A tyrosine on one helix of the target, a DUF982 domain-containing protein from Shinella, lay against the framework of the starting nanobody, whose loops reached across neighbouring helical surface. All structures and shifts in binding described here were computed, and none was checked by experiment.

Target: MPTTHWNRKLGILLPGALRPRFIEDIGNAMYVLAELWPVTYGKAYQRALAFCARALEGRGSAVRARLAFIAAAREARVQIVS

Starting nanobody: QVQLQESGGGLVQAGGSLRLSCAAAGRTDSIYIMGWFRQAPGKEREFVGTMAWSGDGTYYADSVKGRFIISRDNAKNTVYLQMNSLKPEDTAVYYCAAFVLDEERGRFALYWGQGTQVTVSS

The two are predicted to dock like this:
């Protein structure tokens, strides 16, 4: 059964942020990608949006969405501080 | 291209209920997912729940699961957030959001309403 929650929260440090933001669900991940991300392009970025959207539709995997989000962070050089 | 307007906020006692509405206008056929977020003073905006625009799929943050229900009026471009068993911790400005698929650019855009205040007193 698909879920939208991650077992462990994921910390990221967005450019210019003083403190890490911690993400534990796909709704917040999608918000971060859509509104706070440093770029609006990239193969990993678009895959992360797609996997998050599918998970929110009930047609995806929270695990795959998390992995895609991590790949997008590496692509955009957004630091992961888990 | 999408305009959202929330309504229904107000003051309510702990244990009470309140229903928020979000009316969507404009290019509403491009909406992929409708969502509710909230922001308490001094805190980051947080996810509350989402509803798929073309189906019945709903998802909720753990903090509201079992207490909040998202629904949609099929005859209107309106999404509701029914908030039951309200707690002082639910006090926040509630925002409606539309995740719109921009097929030309292959990406999502996020549109927000103006927000509506919900205050839960003990």

Residues are numbered sequentially along each chain, not by an antibody scheme. Every change was made in the nanobody, on the best design so far, and judged against that design.

## Mutant 1: F108L and L110R

In CDR3, Phe108 packed on target Met30, Leu49 and Ala53, and Leu110 on target Ala34 and Glu35. With both replaced, the modelled interaction became much weaker. No reliable pose emerged, so neither change could be blamed individually.

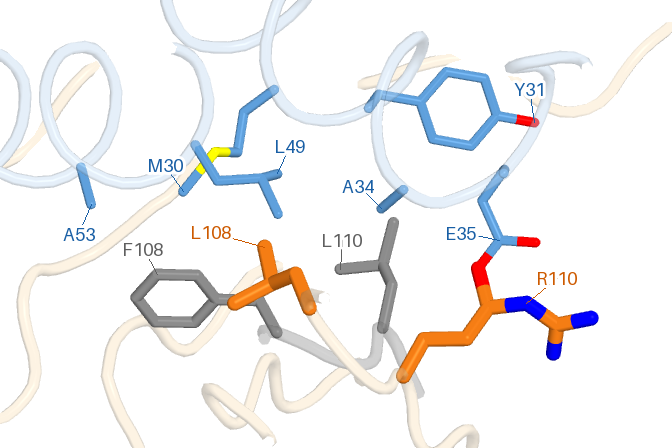
F108L and L110R near target Met30, Ala34, Glu35 and Leu49, with old side chains gray, new ones orange and target residues blue. In every panel, a dashed line is a polar contact in that particular model; the discussion ignores those that don't recur across predictions.

## Mutant 2: T50Y and Y59W

In CDR2, Thr50 grazed target Leu56, while Tyr59 rested on target Thr4, Leu56 and Gly58, hydrogen-bonding to the backbone of the last. The mutant was predicted to bind more weakly. Its placement was uncertain, but two larger rings may have crowded this patch.

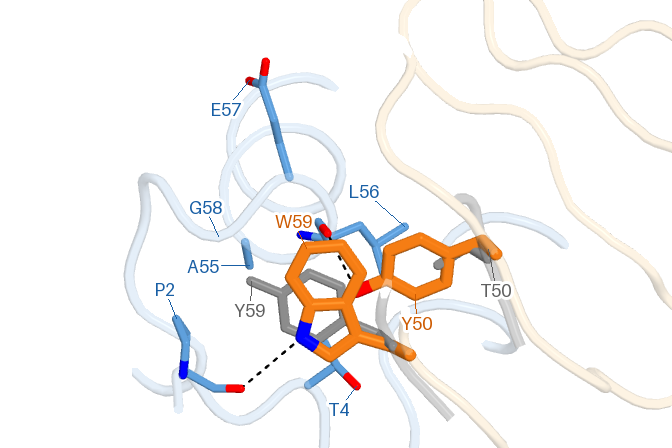
T50Y and Y59W near target Thr4, Leu56 and Gly58.

## Mutant 3: Y32N

Tyr32 in CDR1 lay against target Ala53 and Glu57 and hydrogen-bonded to the glutamate. The modelled interaction grew stronger, and Y32N was kept. Asn32 hardly reached target Glu57, which the nanobody's Ile33 now packed on instead. Removing the ring may have let the loop settle, although hydrogen bonds were lost and the contacts do not clearly explain the gain.

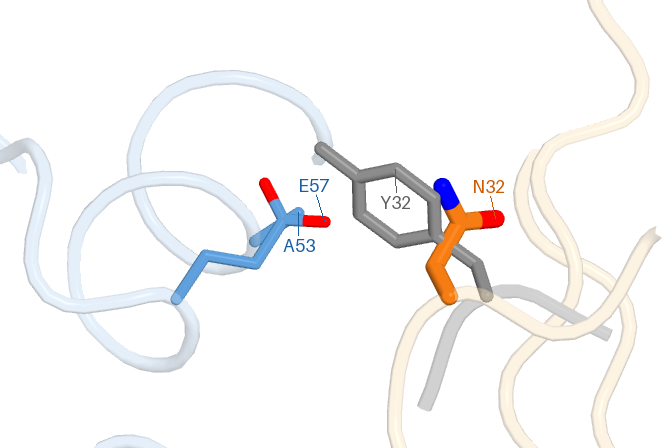
Y32N beside target Ala53 and Glu57.

## Mutant 4: G106R

Gly106 in CDR3 only brushed target Gln46 and Leu49. Arginine left predicted binding essentially unchanged and was not adopted. It packed on target Gln46, but Phe108 lost contact with target Ala53, possibly offsetting the benefit.

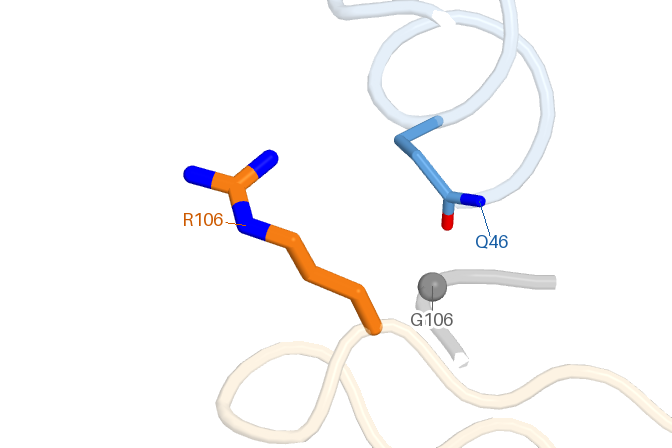
G106R beside target Gln46.

## Mutant 5: T50Y and F108I

These changes replaced Thr50, at the edge of target Leu56, and Phe108, on target Met30 and Leu49. Much weaker binding was predicted. Tyr50 met target Thr4 and Leu56, and Ile108 met target Met30, Ala34 and Leu49. However, the nanobody's Ile33 left target Ala53 and its Tyr59 left target Leu56, suggesting that the new packing displaced the old. Its Glu103 also paired with target Arg59 but approached the like-charged Glu57.

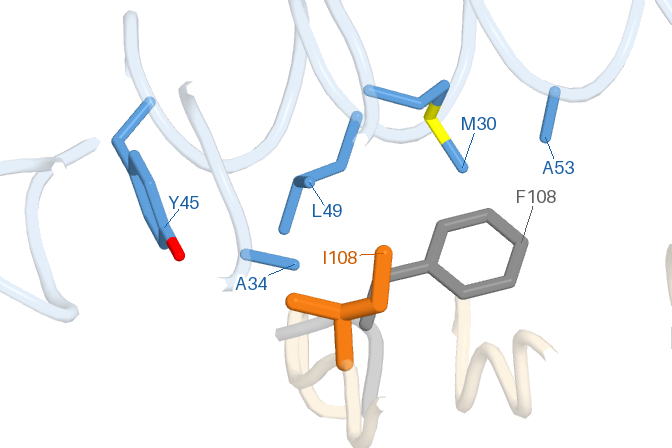
F108I among target Met30, Ala34 and Leu49.

## Mutant 6: A52I and G57E

In CDR2, Ala52 packed on target Glu57, and Gly57 skimmed target Leu56 and Glu57. The modelled interaction weakened sharply, with no dependable pose. Added bulk at 52 or a new negative charge beside the target's glutamate could have been responsible.

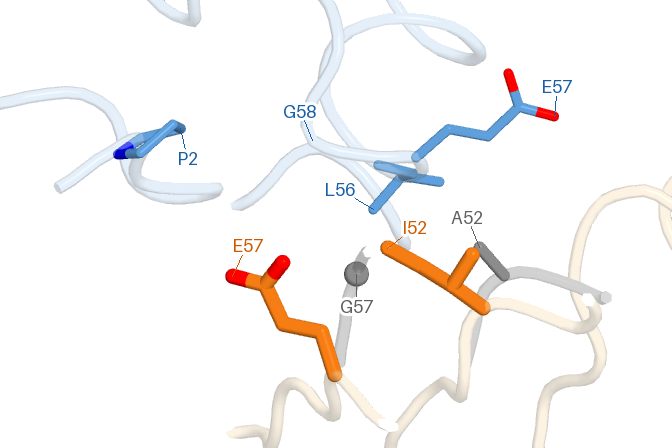
A52I and G57E near target Leu56, Glu57 and Gly58.

## Mutant 7: G106R and F108Q

Gly106 had little contact with target Gln46, and Phe108 covered target Met30 and Leu49. This mutant was predicted to bind more tightly, and both changes were carried forward. Arg106 packed on target Gln46, while Gln108 hydrogen-bonded to it and retained contact with Leu49. Elsewhere in CDR3, Leu101 reached target Leu49 and Glu103 formed a salt bridge with target Arg54. Since G106R alone was neutral, the gain probably needed the glutamine, perhaps in partnership with the arginine.

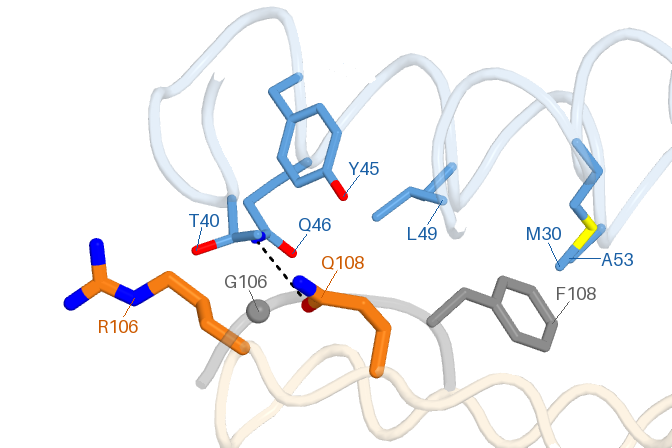
G106R and F108Q near target Met30, Gln46 and Leu49.

## Mutant 8: G57Y and L110A

Gly57 lay just within reach of target Leu56 and Glu57, and Leu110 rested on target Ala34 and Glu35. Together the changes weakened the modelled interaction. Tyr57 packed on target Glu57 and Gly58, but Ala110 scarcely reached the leucine's former partners, a loss that may have outweighed the added ring.

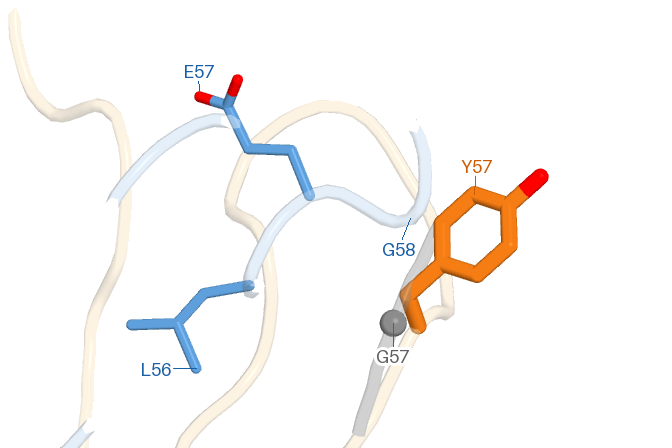
G57Y beside target Leu56, Glu57 and Gly58.

## Mutant 9: Q108Y

Gln108 hydrogen-bonded to target Gln46 and packed on Leu49. With tyrosine there, the nanobody was predicted to bind far more weakly. The ring lay on target Met30 and Ala53, and the contacts made by CDR3 residues Leu101, Glu103 and Arg106 in mutant 7 were lost. In this background, glutamine apparently supported the arrangement of the wider loop.

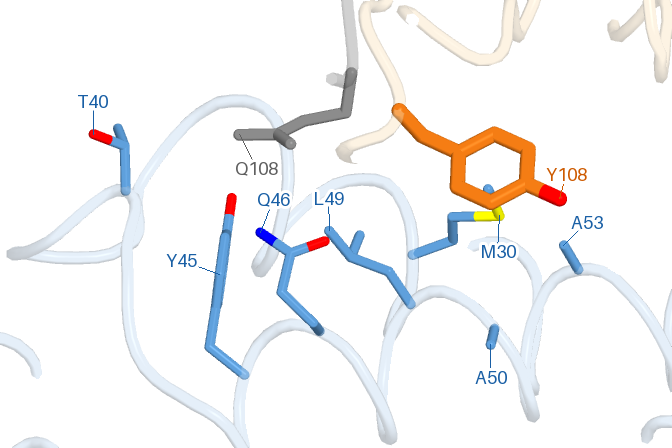
Q108Y among target Met30, Gln46, Leu49 and Ala53.

## Mutant 10: A52T and G57M

Ala52 sat against target Glu57, which the nanobody's Gly57 only grazed. The modelled interaction became weaker. Thr52 kept that contact and Met57 packed on target Glu57 and Gly58, so the contacts offer no clear explanation.

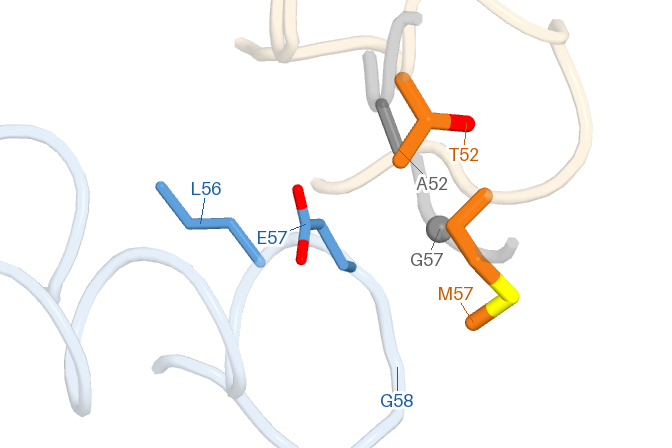
A52T and G57M near target Leu56, Glu57 and Gly58.

## Mutant 11: A52S and G57Y

The same alanine and glycine facing target Glu57 became serine and tyrosine. Predicted binding held roughly level, and neither change was kept. Ser52 stayed on target Glu57 and Tyr57 covered Glu57 and Gly58. Their effects may have been small or may have cancelled.

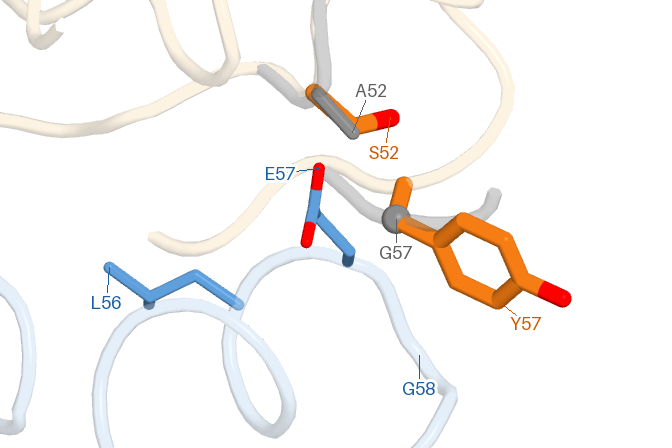
A52S and G57Y near target Leu56, Glu57 and Gly58.

## Mutant 12: G57H and L110F

Gly57 bordered target Leu56 and Glu57, while Leu110 contacted target Ala34 and Glu35. The modelled interaction stayed about the same, leaving the best design so far in place. His57 packed on target Glu57 and Gly58, and Phe110 on target Ala34 and Leu49. Both rings seemed to be accommodated without net benefit.

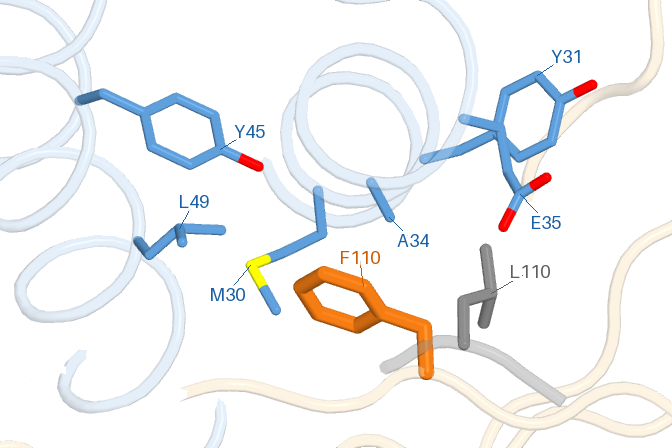
L110F near target Ala34, Glu35 and Leu49.

## Mutant 13: D56G and Q108Y

Asp56 in CDR2 made backbone hydrogen bonds with target Glu57 and Gly58, and Gln108 bonded to target Gln46. The pair was predicted to bind more weakly. Gly56 drew almost clear, perhaps through added flexibility. Tyr108 again lay on target Met30 and Ala53, and the salt bridge to target Arg54 again disappeared.

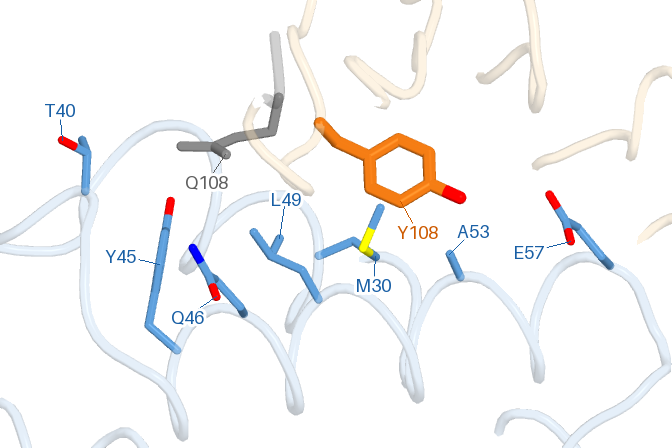
Q108Y near target Met30, Gln46 and Ala53.

## Mutant 14: M34I and G57Y

Met34 in CDR1 had no consistent target contact, and Gly57 only skirted target Leu56 and Glu57. The modelled interaction strengthened, and both changes were retained. Tyr57 now spread over target Met1, Thr4, Leu56, Glu57 and Gly58, more broadly than in earlier mutants. Tyr59 gained contact with target Asp25, and Gln108 with target Tyr45. Ile34 stayed away from the target and may have helped position the loops, but neither change was tested alone.

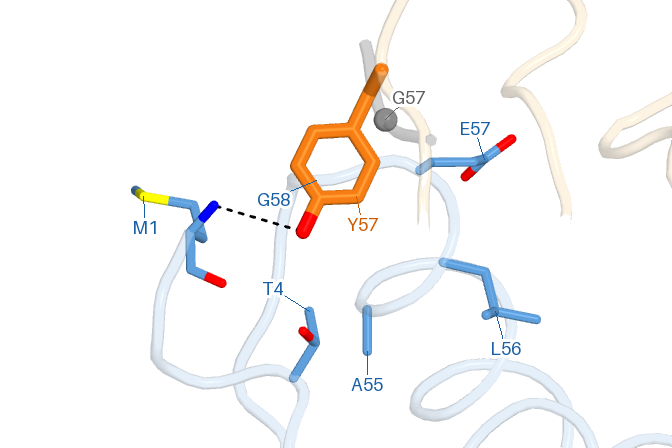
G57Y among target Met1, Thr4, Leu56, Glu57 and Gly58.

## Mutant 15: Q108Y and L110A

Gln108 now hydrogen-bonded to target Tyr45 and touched Leu49, while Leu110 packed on target Tyr31, Ala34 and Glu35. Predicted binding barely shifted, and the changes were not kept. Ala110 nearly lost contact, but Tyr108 lay on target Gln46 and Leu49, unlike its earlier placement. The smaller neighbour or the altered background may have allowed this fit.

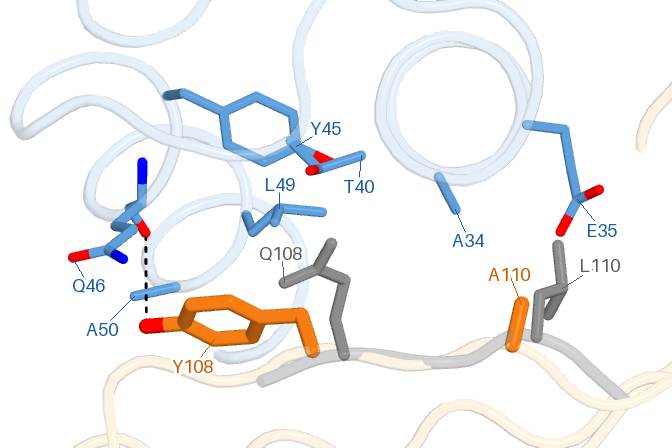
Q108Y and L110A near target Ala34, Glu35, Gln46 and Leu49.

## Mutant 16: A52S

Ala52 packed on target Glu57. Serine alone made the modelled interaction weaker. It preserved that contact, but Tyr57 slipped off target Leu56 and Tyr59 off target Asp25, suggesting that the added hydroxyl disturbed the seating of CDR2.

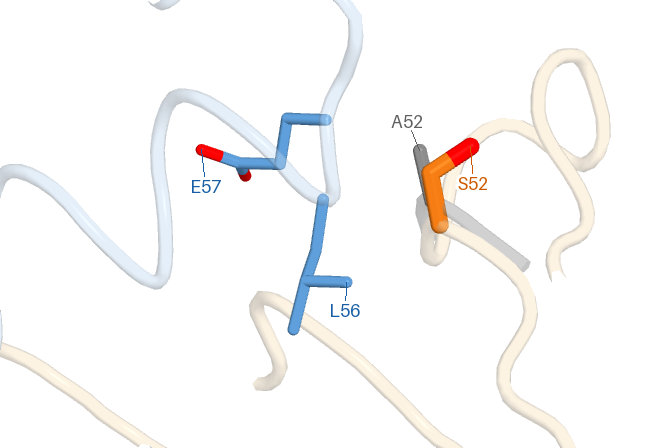
A52S beside target Leu56 and Glu57.

## The final design and the target's preferences

Mutant 14, carrying Y32N, M34I, G57Y, G106R and F108Q, was the best design overall. It was predicted to bind much more tightly than the starting nanobody, with a confidently modelled interface.

Final nanobody: QVQLQESGGGLVQAGGSLRLSCAAAGRTDSINIIGWFRQAPGKEREFVGTMAWSGDYTYYADSVKGRFIISRDNAKNTVYLQMNSLKPEDTAVYYCAAFVLDEERRRQALYWGQGTQVTVSS

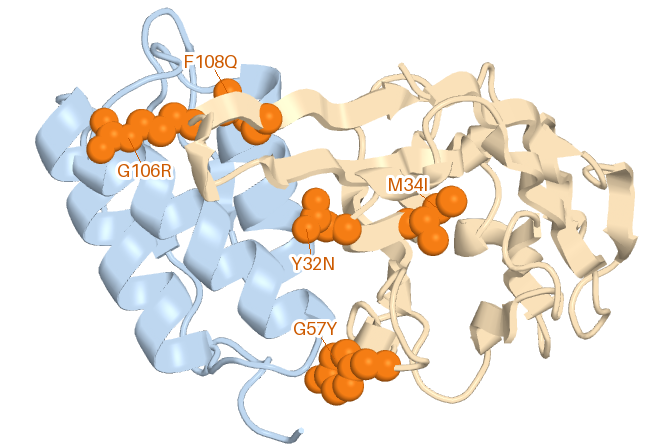
The final complex, with the target pale blue, the nanobody pale orange and side chains that differ from the start as orange spheres.

The predictions favor a nanobody whose framework surrounds target Tyr31 with Phe37, Arg45 and Trp112, lays Phe47 against target Asn28 and pairs Glu44 with target Arg21, although these positions were never varied. In CDR3, they favor nonpolar Phe99 and Leu101 on target Leu49 and a sizeable hydrophobic residue at 110. Polar partners complete that face: Gln108 by target Tyr45, Arg106 on target Gln46 and Glu103 opposite target Arg54.

Around target Leu56 and Glu57, the models prefer asparagine to tyrosine at 32, alanine at 52, and tyrosines at 57 and 59, with Tyr57 helping only when accompanied by Ile34. They argue against replacing Ala52 and, less certainly because the changes came in pairs, against a ring at 50, an acid at 57, glycine at 56 or arginine at 110. Tyrosine at 108 was predicted to be costly or at best neutral.